Side-chain replacements in a nanobody against high mobility group protein B2

The target is high mobility group protein B2 from Folsomia candida: MGKNTDPDAPKRPLSAFFLFSGEMRPKIRKENPGLSLGEMGKELGKRWASIDAASKKKYEKTAAAAKLEYQEKMAKYKGTKSSPAKGRRKIE

The starting binder is a 115-residue nanobody: QVQLQESGGGLVQAGGSLRLSCAVSGIIFSSADLYWYRQAPGKQRELVAIIFNSGFIVYADSAKGRFTISRDNTKNTVYLQMDNLKPEDTAVYYCNALYGIDDYWGQGTQVTVSS

Co-folded model of the target and the binder:
Amino acid sequence: MGKNTDPDAPKRPLSAFFLFSGEMRPKIRKENPGLSLGEMGKELGKRWASIDAASKKKYEKTAAAAKLEYQEKMAKYKGTKSSPAKGRRKIE
Amino acid sequence: QVQLQESGGGLVQAGGSLRLSCAVSGIIFSSADLYWYRQAPGKQRELVAIIFNSGFIVYADSAKGRFTISRDNTKNTVYLQMDNLKPEDTAVYYCNALYGIDDYWGQGTQVTVSS
Repeated sequence: MGKNTDPDAPKRPLSAFFLFSGEMRPKIRKENPGLSLGEMGKELGKRWASIDAASKKKYEKTAAAAKLEYQEKMAKYKGTKSSPAKGRRKIE
Repeated sequence: QVQLQESGGGLVQAGGSLRLSCAVSGIIFSSADLYWYRQAPGKQRELVAIIFNSGFIVYADSAKGRFTISRDNTKNTVYLQMDNLKPEDTAVYYCNALYGIDDYWGQGTQVTVSS
């Protein structure tokens, strides 16, 4: 299965780390306004690696919900791509 | 001891608005992350909106541009302002609080959008 380039395809869901980064990046930038893009990435990765389980739970919960939404959208999308004539295949 | 009580649901015409409220007691509200979910008949419960204790907000795609989550830490209340309502928004709406590792759920409030 190659990469899907259909513009109507559902977008991939946000990961827990991406959600964490969205919340944290502005805070880190305020504390350290001179960080380069690469330095910011390293700082985000460091904080994520040391995050405690309780603090991490909100990002994992949110990412799980986004993944379920994506899976539902992908099933509908694949259903419209798999028209009755095209989607009926008998393999022996 | 922890209580989440939703209110503000009801019957509304398509294109209309409702404001849901969820009053929370028994935890330190300002430290909780607040969620709205909904569940339509025969469907899985789905995320609608989130507001973290930091003020960071996330919306599901179905809510973007039409729904607004907010919180008032002085009233221990989270809100969902729902505008331009559609029949597809008909569901039981649930308030959910994540406090440390514990999840707390309200009983839900019915929203019915007629065409």

The site is mostly helical and rich in lysine. Nanobody CDR1 meets target K58 and K61, CDR2 covers target L19, G22, E23, K58, Y59 and T62, and CDR3 lies along target A54, K57, K58 and K61. The framework also contributes, reaching target K61, A65 and K73. Residues are numbered sequentially along each chain, not by an antibody scheme.

All structures and effects described here come from computation rather than experiment. Each variant is made from the current lead, initially the starting nanobody, and compared with it.

The first variant carries I101D in CDR3, where the isoleucine rests against target A54 and forms a backbone hydrogen bond with target K57. Predicted binding is essentially unchanged, and the lead keeps I101. The aspartate retains the hydrogen bond but loses the A54 contact. A negative charge near the target's lysines may offset that loss, although no salt bridge appears.

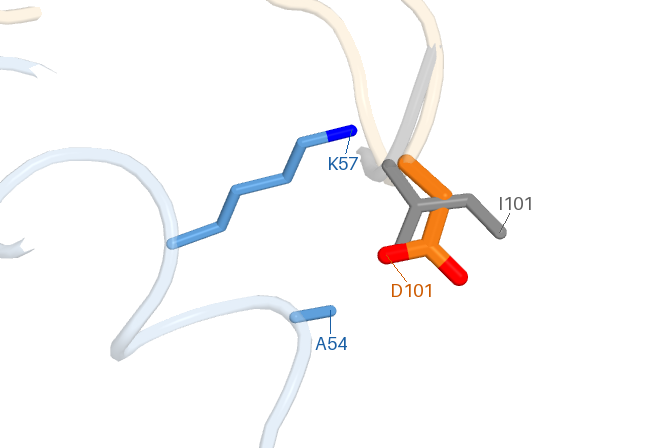
I101D beside target A54 and K57, with the old side chain gray, the new one orange and target residues blue. Throughout, dashed lines are the polar contacts of just the one model drawn; some don't hold up in repeat predictions, and the text doesn't count them.

The next variant combines L34M in CDR1, I57K in CDR2 and I101T. Of the old residues, only I101 steadily touches the target. Predicted binding is improved, and this becomes the current lead. T101 keeps the backbone hydrogen bond and lies against both target A54 and K57, while the other two new residues make no steady contact. Binder Y35 gains a hydrogen bond to target T62, and binder Y37 loses contact with target K61. No single replacement can be given the credit.

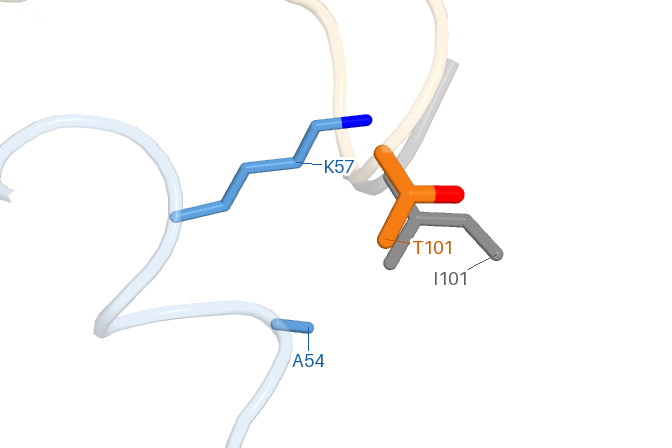
I101T beside target A54 and K57.

S31T in CDR1 is then joined by N53E in CDR2 and T101Y. S31 has no steady partner, N53 grazes target K58, and T101 sits against target A54 and K57. The modelled interaction gets weaker. The nanobody adopts a different pose, with E53 forming a hydrogen bond to target W48 and a salt bridge to target K56, and Y101 meeting target F18. These contacts apparently do not make up for leaving the earlier arrangement.

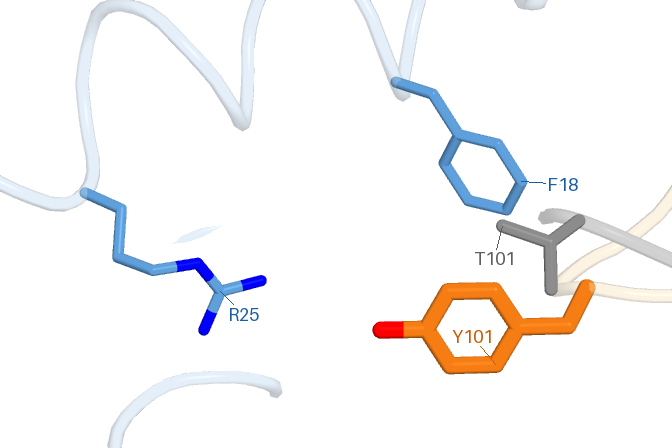
T101Y with target F18 and R25, the old binder superimposed on the new pose.

Another variant pairs D33E in CDR1 with T101Q. D33 lies against target K58 and forms a salt bridge with it, while T101 holds the backbone bond to target K57. Predicted binding is greatly reduced, and the nanobody cannot be placed reliably. Glutamate keeps the charge, but its extra length may spoil the fit against K58. The glutamine could equally be responsible.

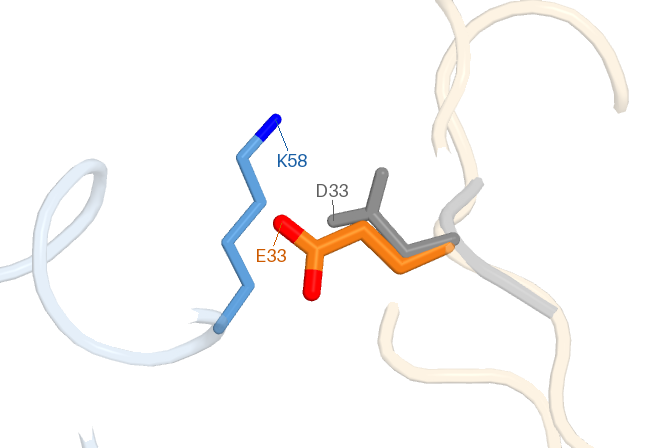
D33E near target K58, overlaid on the lead's pose.

N53E and T101Y are next combined with Y99R in CDR3. Y99 has no lasting target contact, whereas N53 skims target K58 and T101 touches target A54 and K57. The combination is predicted to be damaging. The pose again changes, with E53 bonding to target W48 and K56, Y101 against target F18, and R99 without a steady partner. The recurrence suggests that the two shared replacements drive the move.

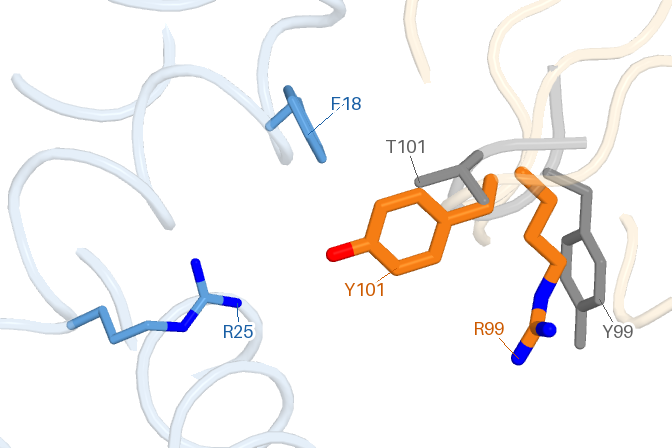
T101Y and Y99R with target F18 and R25, the old binder superimposed on the new pose.

N53E alone replaces the asparagine at the edge of target K58. Predicted binding is reduced. The pose shifts, E53 ends up near target E23, and binder V58 loses its contact with target L19. Repulsion between the two glutamates is a likely reason, a reminder that a lysine-rich site can still have acidic spots.

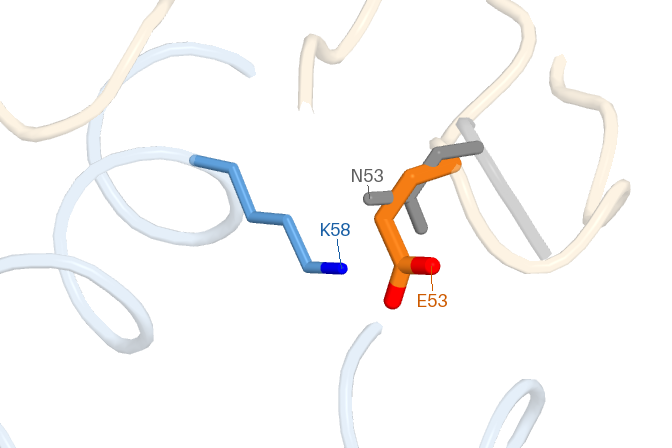
N53E beside target K58.

T101Y alone puts an aromatic ring in place of the small side chain that meets target A54 and K57. The modelled interaction gets much weaker, and no dependable pose emerges. The ring may be hard to accommodate in the loop as it stands, but there are no contacts to confirm this.

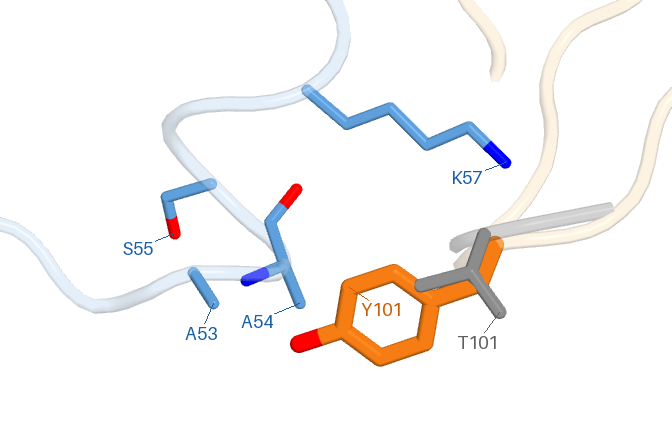
T101Y near target A53, A54, S55 and K57, overlaid on the lead's pose.

The following variant carries D33S, Y99R and T101Y. D33 pairs with target K58, Y99 has no steady partner, and T101 adjoins target A54 and K57. This set is predicted to be severely damaging, and the placement is uncertain. Serine cannot form the salt bridge to K58, which plausibly contributes, though this comparison does not isolate it.

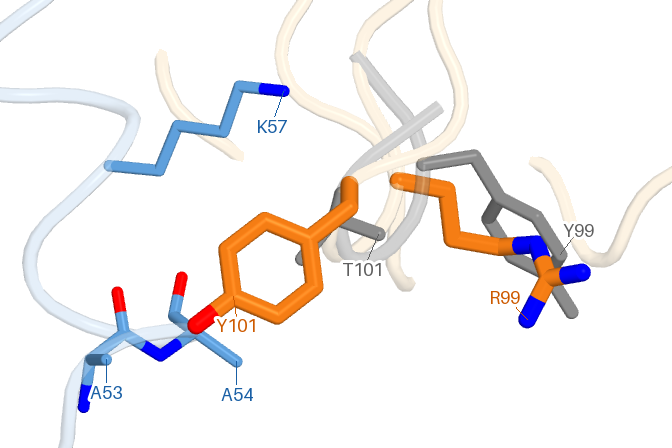
T101Y and Y99R near target A53, A54 and K57, overlaid on the lead's pose.

Y35E, N53Y and S54Y alter CDR1 and CDR2 together. Y35 leans on target K61 and hydrogen-bonds to target T62 and the backbone of K58. N53 brushes target K58, and S54 hydrogen-bonds to target E23. Predicted binding is sharply reduced, with no reliable pose. Glutamate probably cannot stand in for the tyrosine's ring and hydroxyl, and two new rings may crowd CDR2.

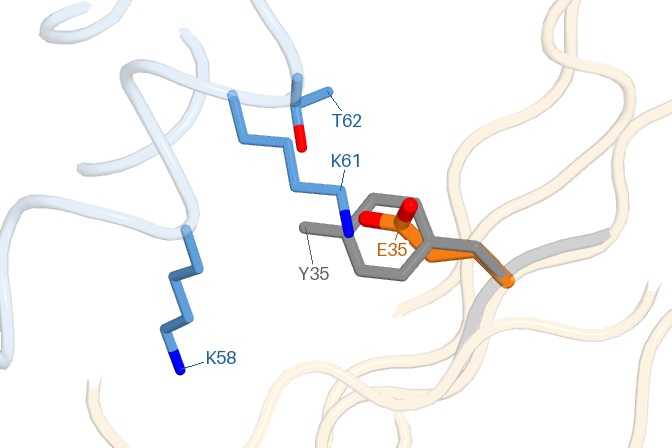
Y35E near target K58, K61 and T62, overlaid on the lead's pose.

Y99R and T101Y now come as a pair, replacing a tyrosine with no steady contact and the threonine at target A54 and K57. The modelled interaction gets stronger, making this the current lead. Y101 lies over target A53 and A54, whose small side chains can leave room for a ring. Binder Y37 and L98 gain contact with target K61, while binder V58 loses target L19.

Since T101Y alone is predicted to be very damaging, Y99R makes the difference. R99 has no steady target contact, so it may act through the shape of the loop. The earlier variants that add N53E or D33S to this same pair can now be read as evidence against each of those replacements.

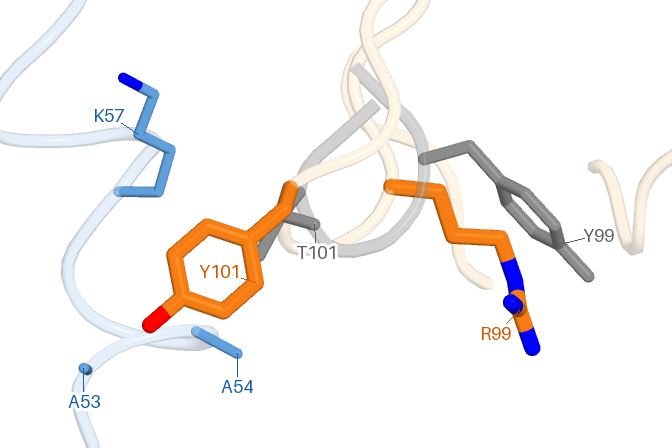
T101Y and Y99R beside target A53, A54 and K57.

F52Y adds a hydroxyl to the CDR2 ring that nestles against target K58 and Y59. Predicted binding is greatly reduced, and the model settles on no trustworthy pose. The phenylalanine probably occupies a snug spot with neither room nor a hydrogen-bond partner for the added group.

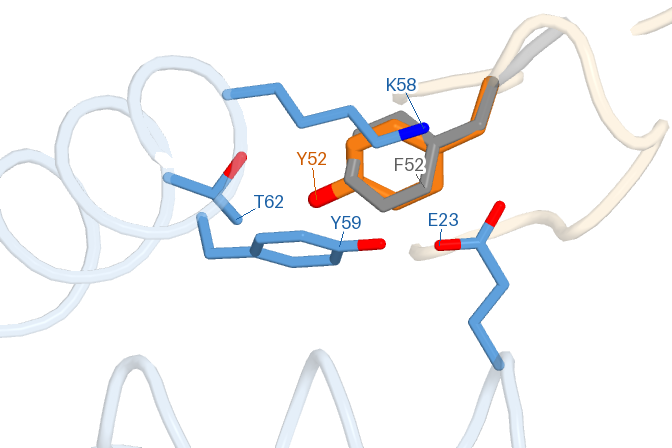
F52Y near target E23, K58, Y59 and T62, overlaid on the lead's pose.

D33E is next paired with F56R in CDR2. D33 forms the salt bridge to target K58, and F56 covers target G22 and E23. The modelled interaction becomes far weaker, without a credible pose. Arginine might seem a match for E23, but a flat ring may better suit the helix surface left open by glycine. D33E, present in another large predicted loss, is also suspect.

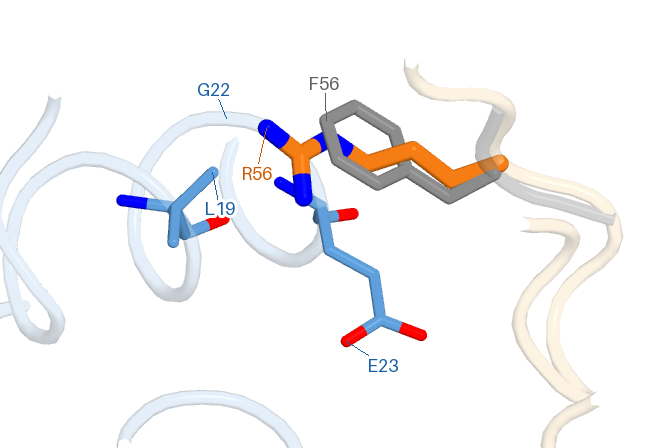
F56R near target L19, G22 and E23, overlaid on the lead's pose.

Y35I and Y101I exchange two tyrosines for isoleucine, the first at target K58, K61 and T62, the second at target A53 and A54. The pair is predicted to be highly damaging and leaves the pose unresolved. Isoleucine cannot make the side-chain hydrogen bonds of Y35, a likely cost, though the change at 101 may add to it.

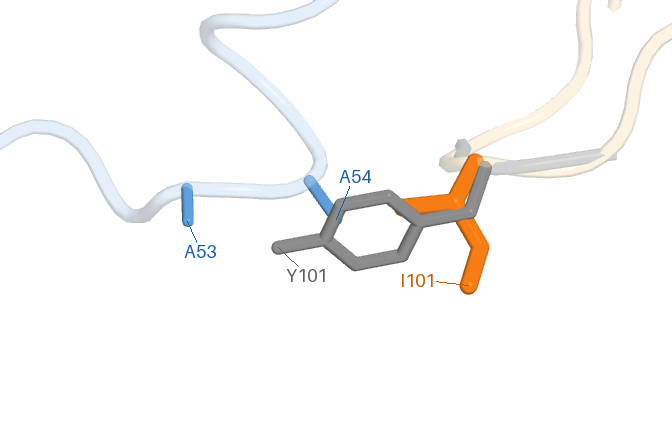
Y101I near target A53 and A54, overlaid on the lead's pose.

I50Q in CDR2 comes with G100Y in CDR3. I50 presses against target T62, and G100 only skims target A54 and K57. Predicted binding is reduced. Q50 adds a hydrogen bond to T62 and Y100 contacts A54, but binder Y35 loses its hydrogen bonds to target K58 and T62, and binder L98 leaves target K61. The glutamine may compete with Y35 for T62, so that a new bond displaces more useful ones.

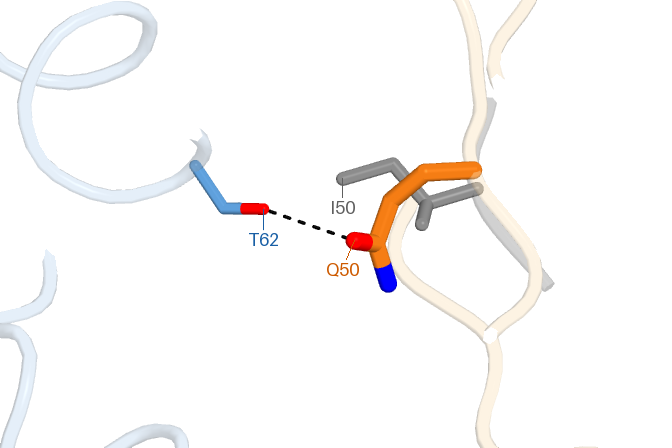
I50Q beside target T62.

R99Y and Y101I restore the starting CDR3, removing an arginine with no steady partner and the ring over target A53 and A54. The modelled interaction weakens. I101 touches target A54 and K57 and recovers the backbone hydrogen bond, and binder D103 gains a salt bridge to target K57, while binder L98 loses target K61. The packing available with R99 and Y101 seems to be worth more than these polar contacts.

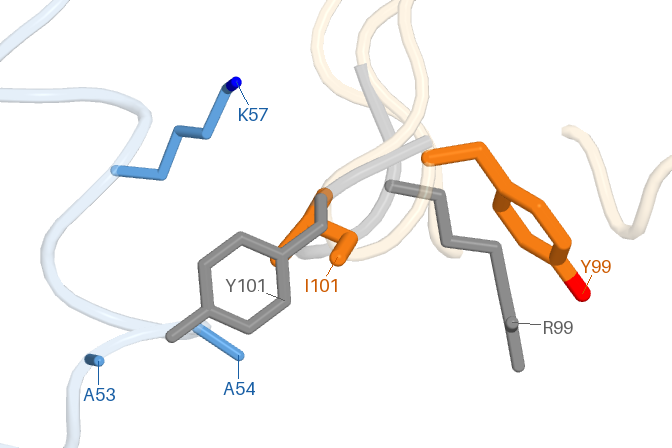
Y101I and R99Y beside target A53, A54 and K57.

Y35S and F56S replace the ring at target K58, K61 and T62 and the ring at target G22 and E23. Predicted binding is much reduced, and no pose is well supported. Serines are probably too short to fill either space, although their effects cannot be separated.

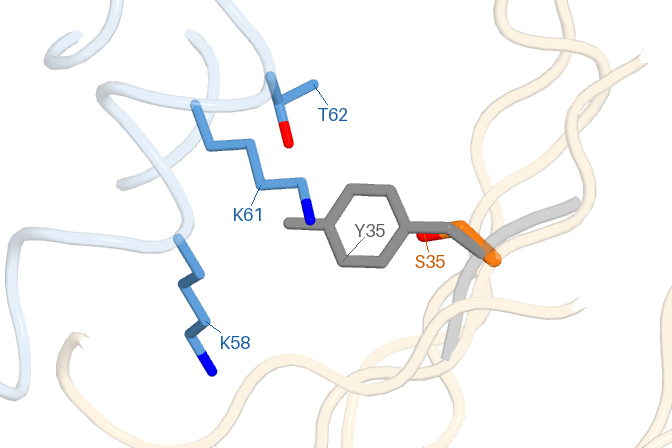
Y35S near target K58, K61 and T62, overlaid on the lead's pose.

N53I is combined with Y101F. In the current lead, N53 lightly contacts target E23 and K58, and Y101 covers target A53 and A54. The variant is predicted to be very damaging, with no reliable placement. Both replacements remove polar groups that may support the loops or face water, but the known contacts do not explain so large an effect.

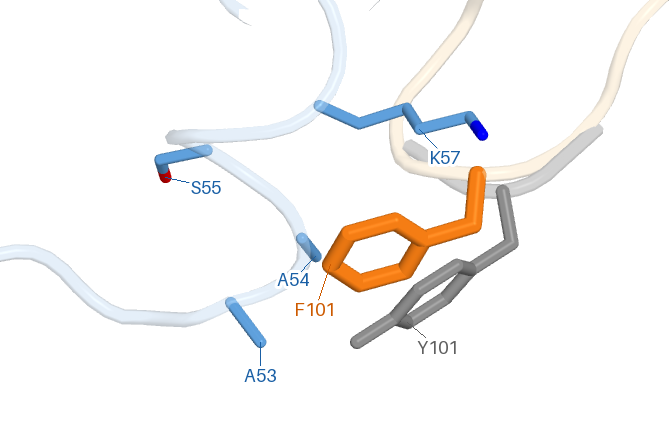
Y101F near target A53, A54, S55 and K57, overlaid on the lead's pose.

Another variant carries F52E, S54A and G100L. F52 rests on target K58 and Y59, S54 bonds to target E23, and G100 grazes target A54 and K57. The modelled interaction gets far weaker, and the pose is undetermined. Losing the ring, losing the hydroxyl and restricting a flexible glycine position could each contribute.

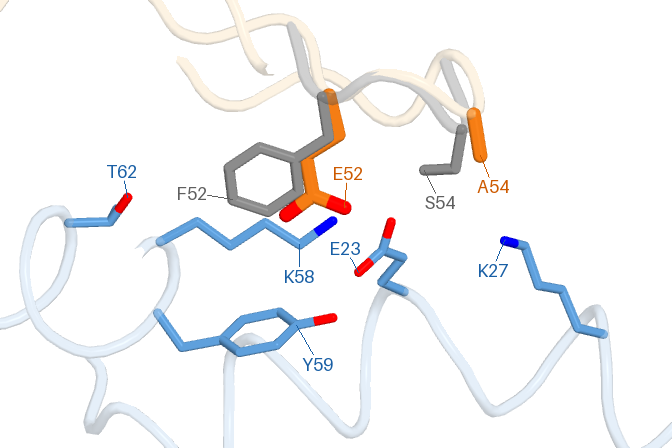
F52E and S54A near target E23, K27, K58, Y59 and T62, overlaid on the lead's pose.

I50V trims one carbon from the side chain that sits against target T62. It is predicted to be advantageous and gives the new current lead. V50 itself hardly reaches T62, but binder V58 now contacts target L19 and T62, and framework D61 gains a backbone hydrogen bond to target E69. Binder L98 loses target K61. The smaller side chain may let the neighboring part of the nanobody settle closer.

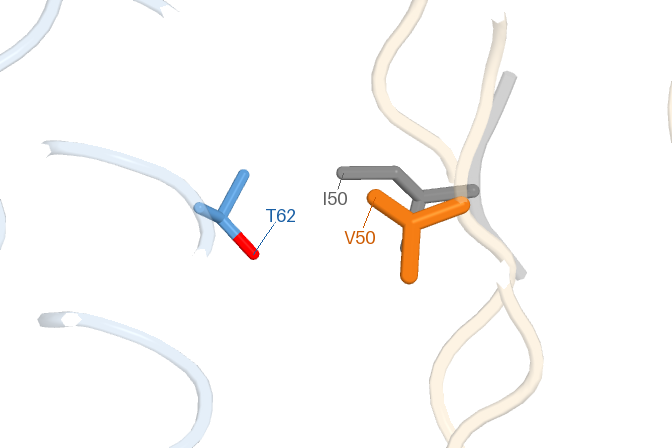
I50V beside target T62.

This lead is the best design overall. It carries L34M, I50V, I57K, Y99R and I101Y, its modelled interface is confident, and its predicted binding is greatly improved over the start.

Its sequence is: QVQLQESGGGLVQAGGSLRLSCAVSGIIFSSADMYWYRQAPGKQRELVAVIFNSGFKVYADSAKGRFTISRDNTKNTVYLQMDNLKPEDTAVYYCNALRGYDDYWGQGTQVTVSS

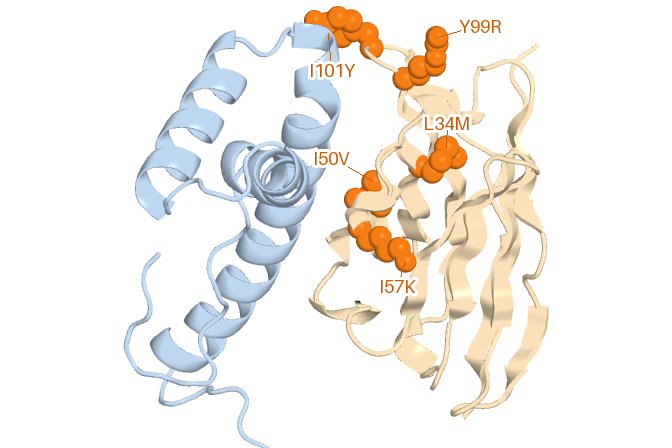
The final complex, with the target pale blue, the binder pale orange and side chains that differ from the start as orange spheres.

Against this target, the predictions favor aromatic side chains laid on the helices: binder Y35 at target K58, K61 and T62, binder F52 at target K58 and Y59, and binder F56 over target G22 and E23. The evidence is most direct for F52, since the other two change only in combinations. Around them, the favored design pairs binder D33, D103 and D61 with target K58, K61 and K73 respectively, and offers target E23 the small hydroxyl of binder S54. Binder position 50 does best with a compact nonpolar valine, and position 101 with tyrosine over target A53 and A54, provided that arginine accompanies it at 99.

The predictions disfavor glutamate at binder position 53, an added hydroxyl at 52 and serine in place of the aspartate at 33. Combinations that lengthen D33 or remove the rings at 35 or 56 also fare poorly, and new polar contacts are best avoided when they come at the expense of the hydrogen bonds of Y35.